The site on CheW, a chemotaxis protein from Pyxidicoccus, posed a problem of mixed chemistry. Its strands presented backbone groups and charged side chains beside nonpolar ones, with a tryptophan on a nearby loop. A binder had to cover the hydrophobic surface while replacing the hydrogen bonds that polar groups would otherwise make with water.

Target sequence: MSVESTRQYLTHHICGERYALPLSRAREVLRYVPVTPVPGVPPSVRGVIHVRGRVVPVVDLAVRFGRPAHEPTPWTCFVLVEVDVEGEPAMLGMMVDSVDSVVELAAGDVLPPPPFGTAIRTEFLLGMSRHGDGILLLLDVDRVLAHHELMALGGLSAIEPGTQSASGPEKSASGDTPA

Starting minibinder, 72 residues: RRVSFLFSSDNSLFRFEDYPVFAERLDGDRFRIRFEKEDGTEVTLDPDEVKVTALPDGRYILTFDEDVVLRR

The two are predicted to dock like this:
């Protein structure tokens, strides 16, 4: 058979359009929970959620794609992905309209995005593919965020609520950090 | 005809034909899948109606025949 085998993708919807990302990039899919707002972050960063004691920042991809932030629905999910922030891994939650199925795509069926119809999204994409009666836009999770959004996420992702002794200077014995 | 979903945690929710799909892990590598149709009807797939594929990273892909759900 072909040396280039199929690759699995997790399909989802963002702003009514069908997207997919490589299954290996989707660490976890979670149902919507209310997002805790955090001041001073870029508009696409909705805040944080708590996942098994870890703080995970959440990005609203509708806002990143230039659309208004949407009210969550019963379909709303977070797709947890790991991205690289200045050489350090960081976990983020991608807020999506829904998560659908896992599909397999052959490498030869992945095409470049067309030069028309999706110009503002081309920089966010690995490519496109046909699936069923429509197309899938293959999302590049490493490119969907601007540099300043990545830096903000790196700061939020480093927070571990259960880790009190791990804070930088270990002068906790004297203890006093002014606010 | 066959539909596959990623199971990665207790809180997995998927969309199938505009129905929410919930997956619950049972003992071992067996799963129960529950659908809530528009009219409020619940459909449940027993574990022997669900093909389970374990991934190397400890996640699962759950596969079933969509016709079984659509007929119920």

All structures and effects on binding came from computation, and none was measured. A script chose the substitutions, making each candidate from the parent sequence, meaning the best design up to that point.

## Candidate 1

With F to H at position 14, the modelled interface deteriorated sharply. In the parent sequence, F14 on the binder's second strand lay against target V99, whereas the variant could not be placed reliably. Histidine is smaller and more polar, and probably suited that nonpolar spot poorly. F14 was retained.

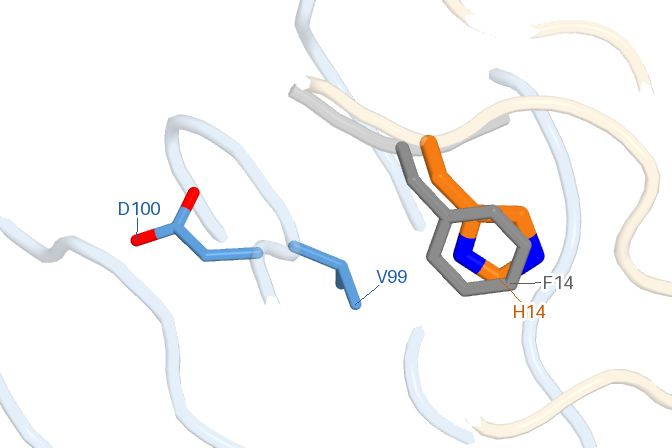
F to H at position 14, overlaid on the parent pose, with the old side chain gray, the new one orange, and target V99 and D100 blue. The close-ups each come from a single predicted structure, whose polar contacts are dashed; the text goes by what most predictions agree on, which may be fewer bonds.

## Candidate 2

L to Q at position 6 was expected to reduce affinity greatly. From the binder's first strand, L6 had nestled against target L10 and L23; with glutamine, no dependable binding arrangement emerged. Burying an amide among leucines was the likely cost, and the substitution was dropped.

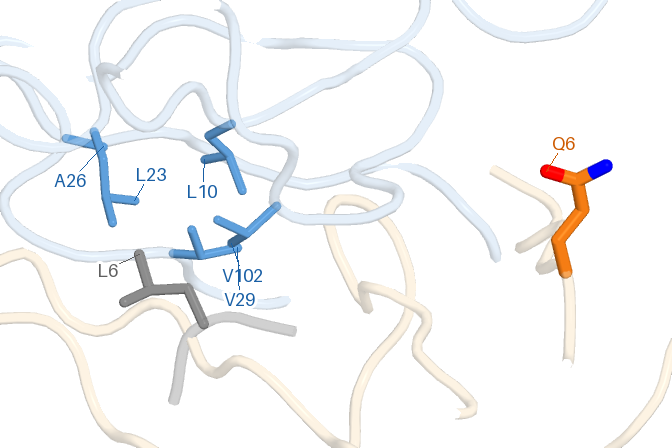
L to Q at position 6, overlaid on the parent pose, with target L10, L23, A26, V29 and V102.

## Candidate 3

V to T at position 3 and T to I at position 44 together improved the modelled interface. Binder position 3, on the first strand, only grazed target S101 before and after, and position 44, on the fifth, had no lasting target contact. Binder I61 gained packing against target V102, possibly an indirect effect. Neither substitution could be credited alone, and both entered the parent sequence.

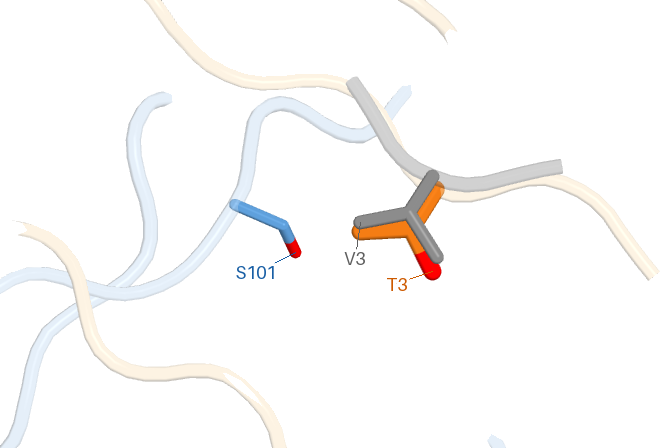
V to T at position 3, with target S101.

## Candidate 4

Predicted affinity fell with R to Q at position 15. Like arginine, glutamine on the binder's second strand rested against target W75 and S98 and shared a backbone hydrogen bond with V99. It added a hydrogen bond to S98, but binder I61 lost its packing with target V102. Arginine's length or charge may have been worth more than the extra bond, and R15 stayed.

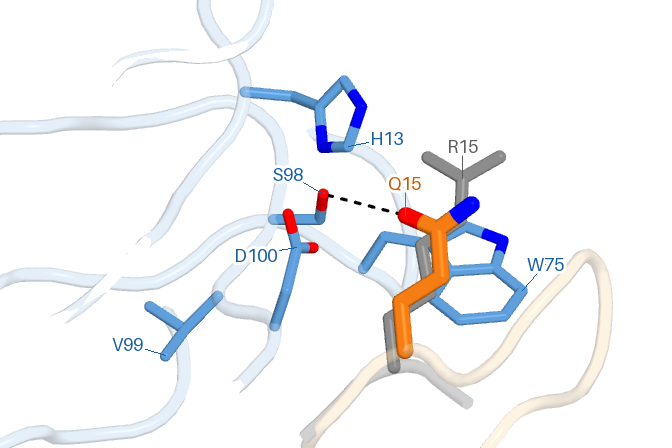
R to Q at position 15, with target W75, S98 and V99.

## Candidate 5

S to D at position 8 was expected to reduce affinity. Either residue in this binder loop touched target E28 and hydrogen-bonded to the V29 backbone. However, binder F5 lost its packing with target D100 and S101, as did binder L6 with target L10. A carboxylate beside E28 may have caused repulsion that shifted the neighbouring strand. Serine was kept.

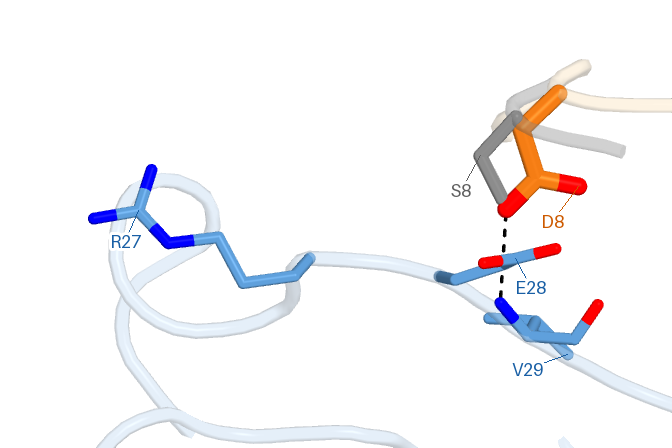
S to D at position 8, with target R27, E28 and V29.

## Candidate 6

When Y to F at position 19 was combined with I to P at position 61, the modelled interface deteriorated severely. Binder Y19, on the third strand, had skimmed target W75, and binder I61, on the seventh, had met target V102. The variant had no trustworthy placement and was discarded. Proline lacks a backbone NH and may have disrupted its strand, although the two substitutions were not separated.

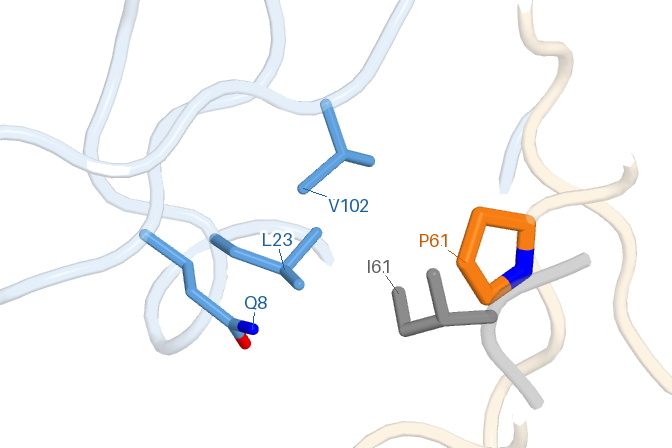
I to P at position 61, with target Q8, L23 and V102.

## Candidate 7

F to I at position 5 was expected to enhance affinity, and it joined the parent sequence. On the binder's first strand, phenylalanine had leaned on target D100 and S101, while isoleucine only brushed D100 and V102. Binder S9 gained a hydrogen bond to target E28, and binder F14 reached target V29. Binder I61 moved from target V102 to L23, and binder L6 lost target L10. Isoleucine favors strand geometry, so the benefit may have come from reseating the binder.

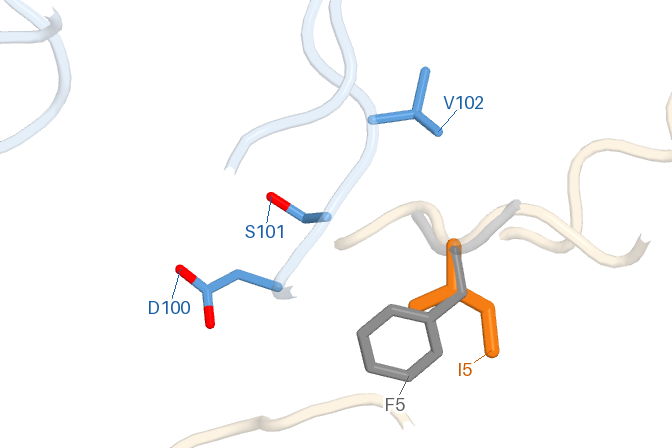
F to I at position 5, with target D100, S101 and V102.

## Candidate 8

The pair R to K at position 59 and I to E at position 61 lowered predicted affinity. On the binder's seventh strand, R59 had hydrogen-bonded to the backbones of target L23 and A26; lysine held only A26 and sat near the like charge of target R27. Glutamate exchanged packing with target L23 for a hydrogen bond to Q8, while binder L6 regained target L10. Either substitution could have been responsible, and neither was kept.

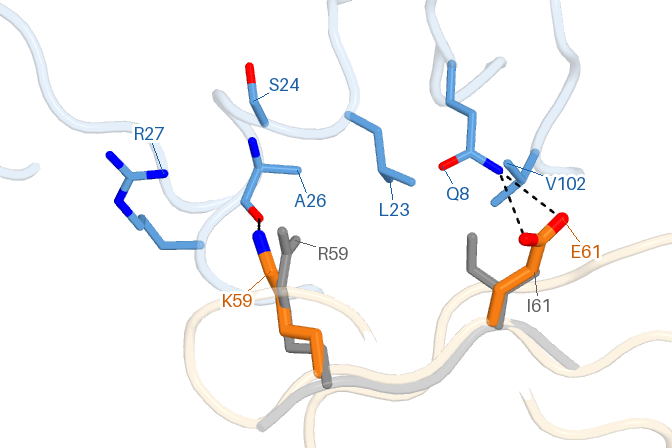
R to K at position 59 and I to E at position 61, with target Q8, L23, A26 and R27.

## Candidate 9

N to D at position 11 left expected affinity about the same. This binder loop residue kept its backbone-to-backbone hydrogen bond with target R31, an interaction that needs no particular side chain. The parent sequence stood.

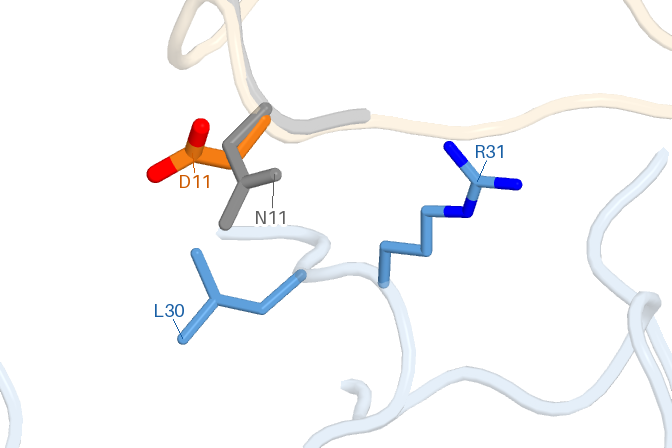
N to D at position 11, with target L30 and R31.

## Candidate 10

With P to L at position 20, the modelled interface improved. Proline on the binder's third strand had contacted target W75, and leucine covered both P74 and W75. Binder Y19 also gained a backbone hydrogen bond to target W75. A longer nonpolar side chain and a less constrained backbone plausibly fitted this target loop better. L20 was carried forward.

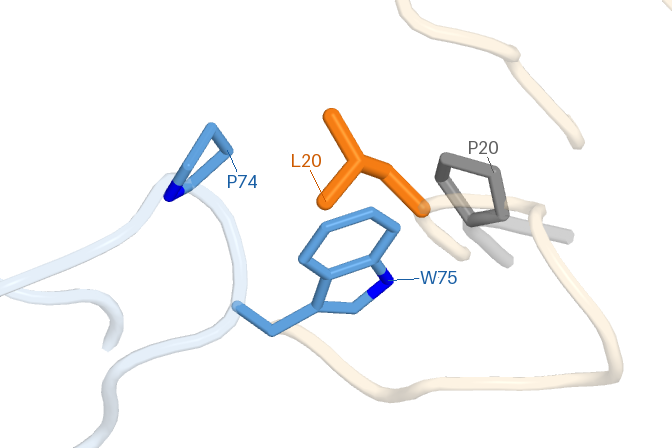
P to L at position 20, with target P74 and W75.

## Candidate 11

F to Y at position 22 made little difference to predicted affinity. On the binder's third strand, a glancing contact with target R31 became fuller packing. That closer approach brought no evident benefit, so F22 remained.

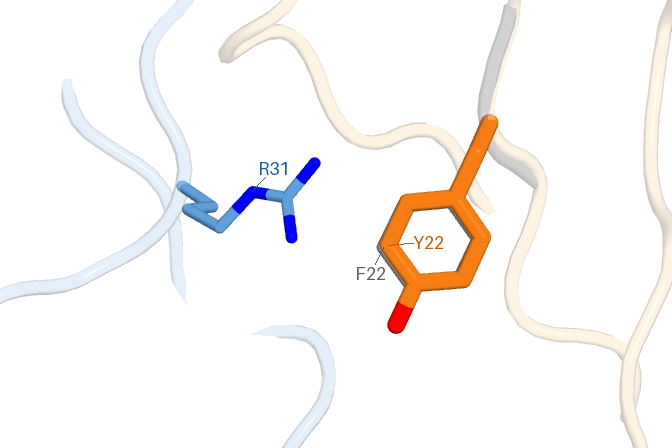
F to Y at position 22, with target R31.

## Candidate 12

After R to H at position 15, the modelled interface deteriorated. Histidine preserved the packing with target W75 and S98 and the backbone bond to V99, but binder Y19 lost its bond to target W75. Like glutamine, histidine is shorter than arginine and largely uncharged, which again suggested a role for reach or charge. The substitution was set aside.

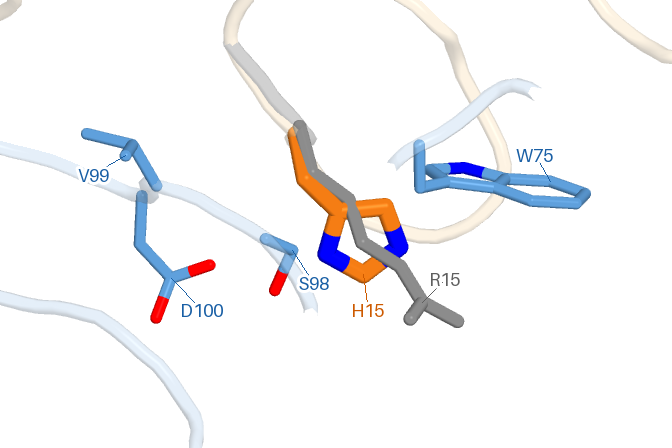
R to H at position 15, with target W75, S98, V99 and D100.

## Candidate 13

Together, L to I at position 6 and F to Y at position 14 were expected to reduce affinity greatly, and they were not adopted. Binder position 6 still met target L23, and position 14 still met target V29 and V99, so the contacts did not explain the loss. Altered branching or a hydroxyl among valines might have been costly.

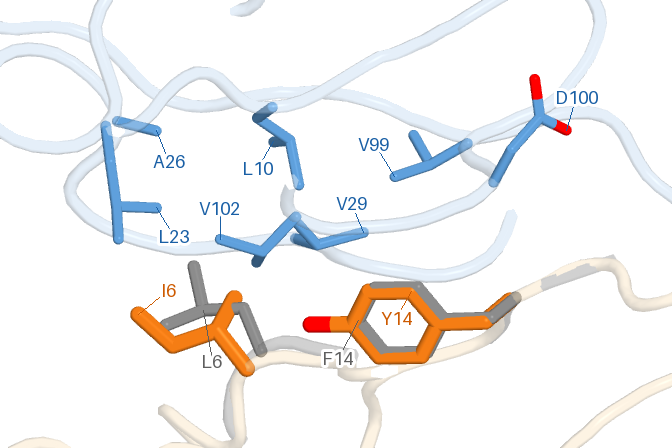
L to I at position 6 and F to Y at position 14, with target L10, L23, V29 and V99.

## Candidate 14

L to R at position 13 was roughly neutral for predicted affinity. Leucine in the binder loop had touched target R31, W75 and C77; arginine kept only R31, bringing like charges together. Why this carried no clear penalty was not apparent from the contacts. L13 stayed in the parent sequence.

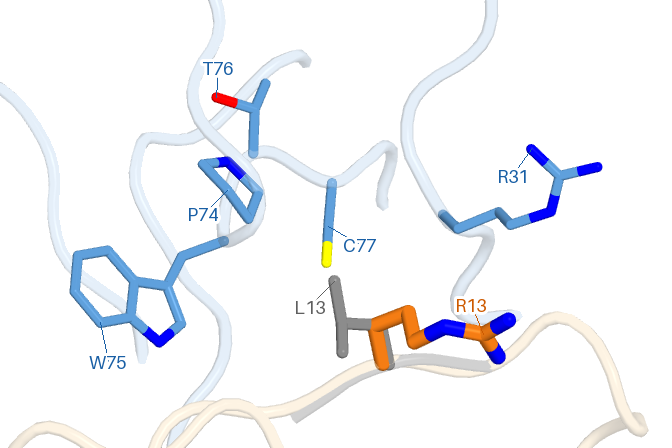
L to R at position 13, with target R31, W75 and C77.

## Candidate 15

N to D at position 11, now in the parent sequence containing L20, left expected affinity essentially unchanged. Aspartate preserved the backbone pairing with target R31 and added another backbone hydrogen bond to it. A loop bond competing with water may have offered little net gain, and N11 was retained.

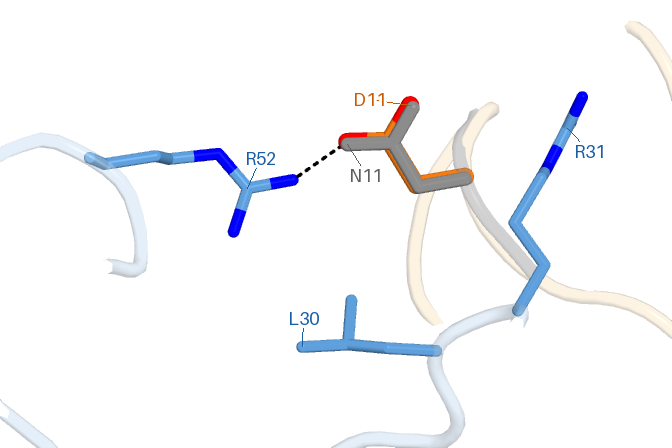
N to D at position 11, with target L30, R31 and R52.

## The resulting design

Candidate 10 was the best design overall, with a confidently modelled interface and predicted binding far better than at the start. It carried V to T at position 3, F to I at position 5, P to L at position 20 and T to I at position 44.

Final sequence: RRTSILFSSDNSLFRFEDYLVFAERLDGDRFRIRFEKEDGTEVILDPDEVKVTALPDGRYILTFDEDVVLRR

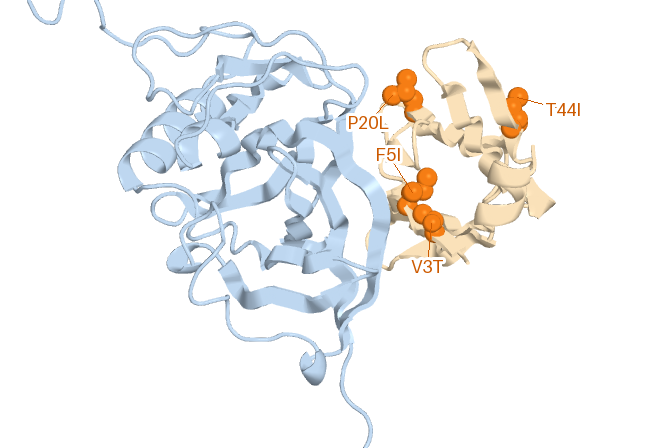
The final complex, with the target pale blue, the binder pale orange, and side chains that differ from the start as orange spheres.

The predictions favored a binder that combined backbone pairing with nonpolar packing. Binder S4, N11 and R15 paired with the backbones of target V102, R31 and V99, respectively. Binder position 6 favored leucine against target L23, position 14 phenylalanine against target V29 and V99, and position 20 leucine against target P74 and W75. Elsewhere on the binder, isoleucine was preferred to phenylalanine at 5, neutral serine to aspartate at 8, and arginine to shorter residues at 15. Binder R59, which bonded to the target backbone, and I61 were best kept, although they were changed only in paired substitutions.

The predictions disfavored polar side chains at binder positions 6 and 14, a negative charge beside target E28, and possibly proline at binder position 61. Binder positions 11, 13 and 22 tolerated the substitutions tried, and an added hydrogen bond or contact was not in itself enough to enhance expected affinity.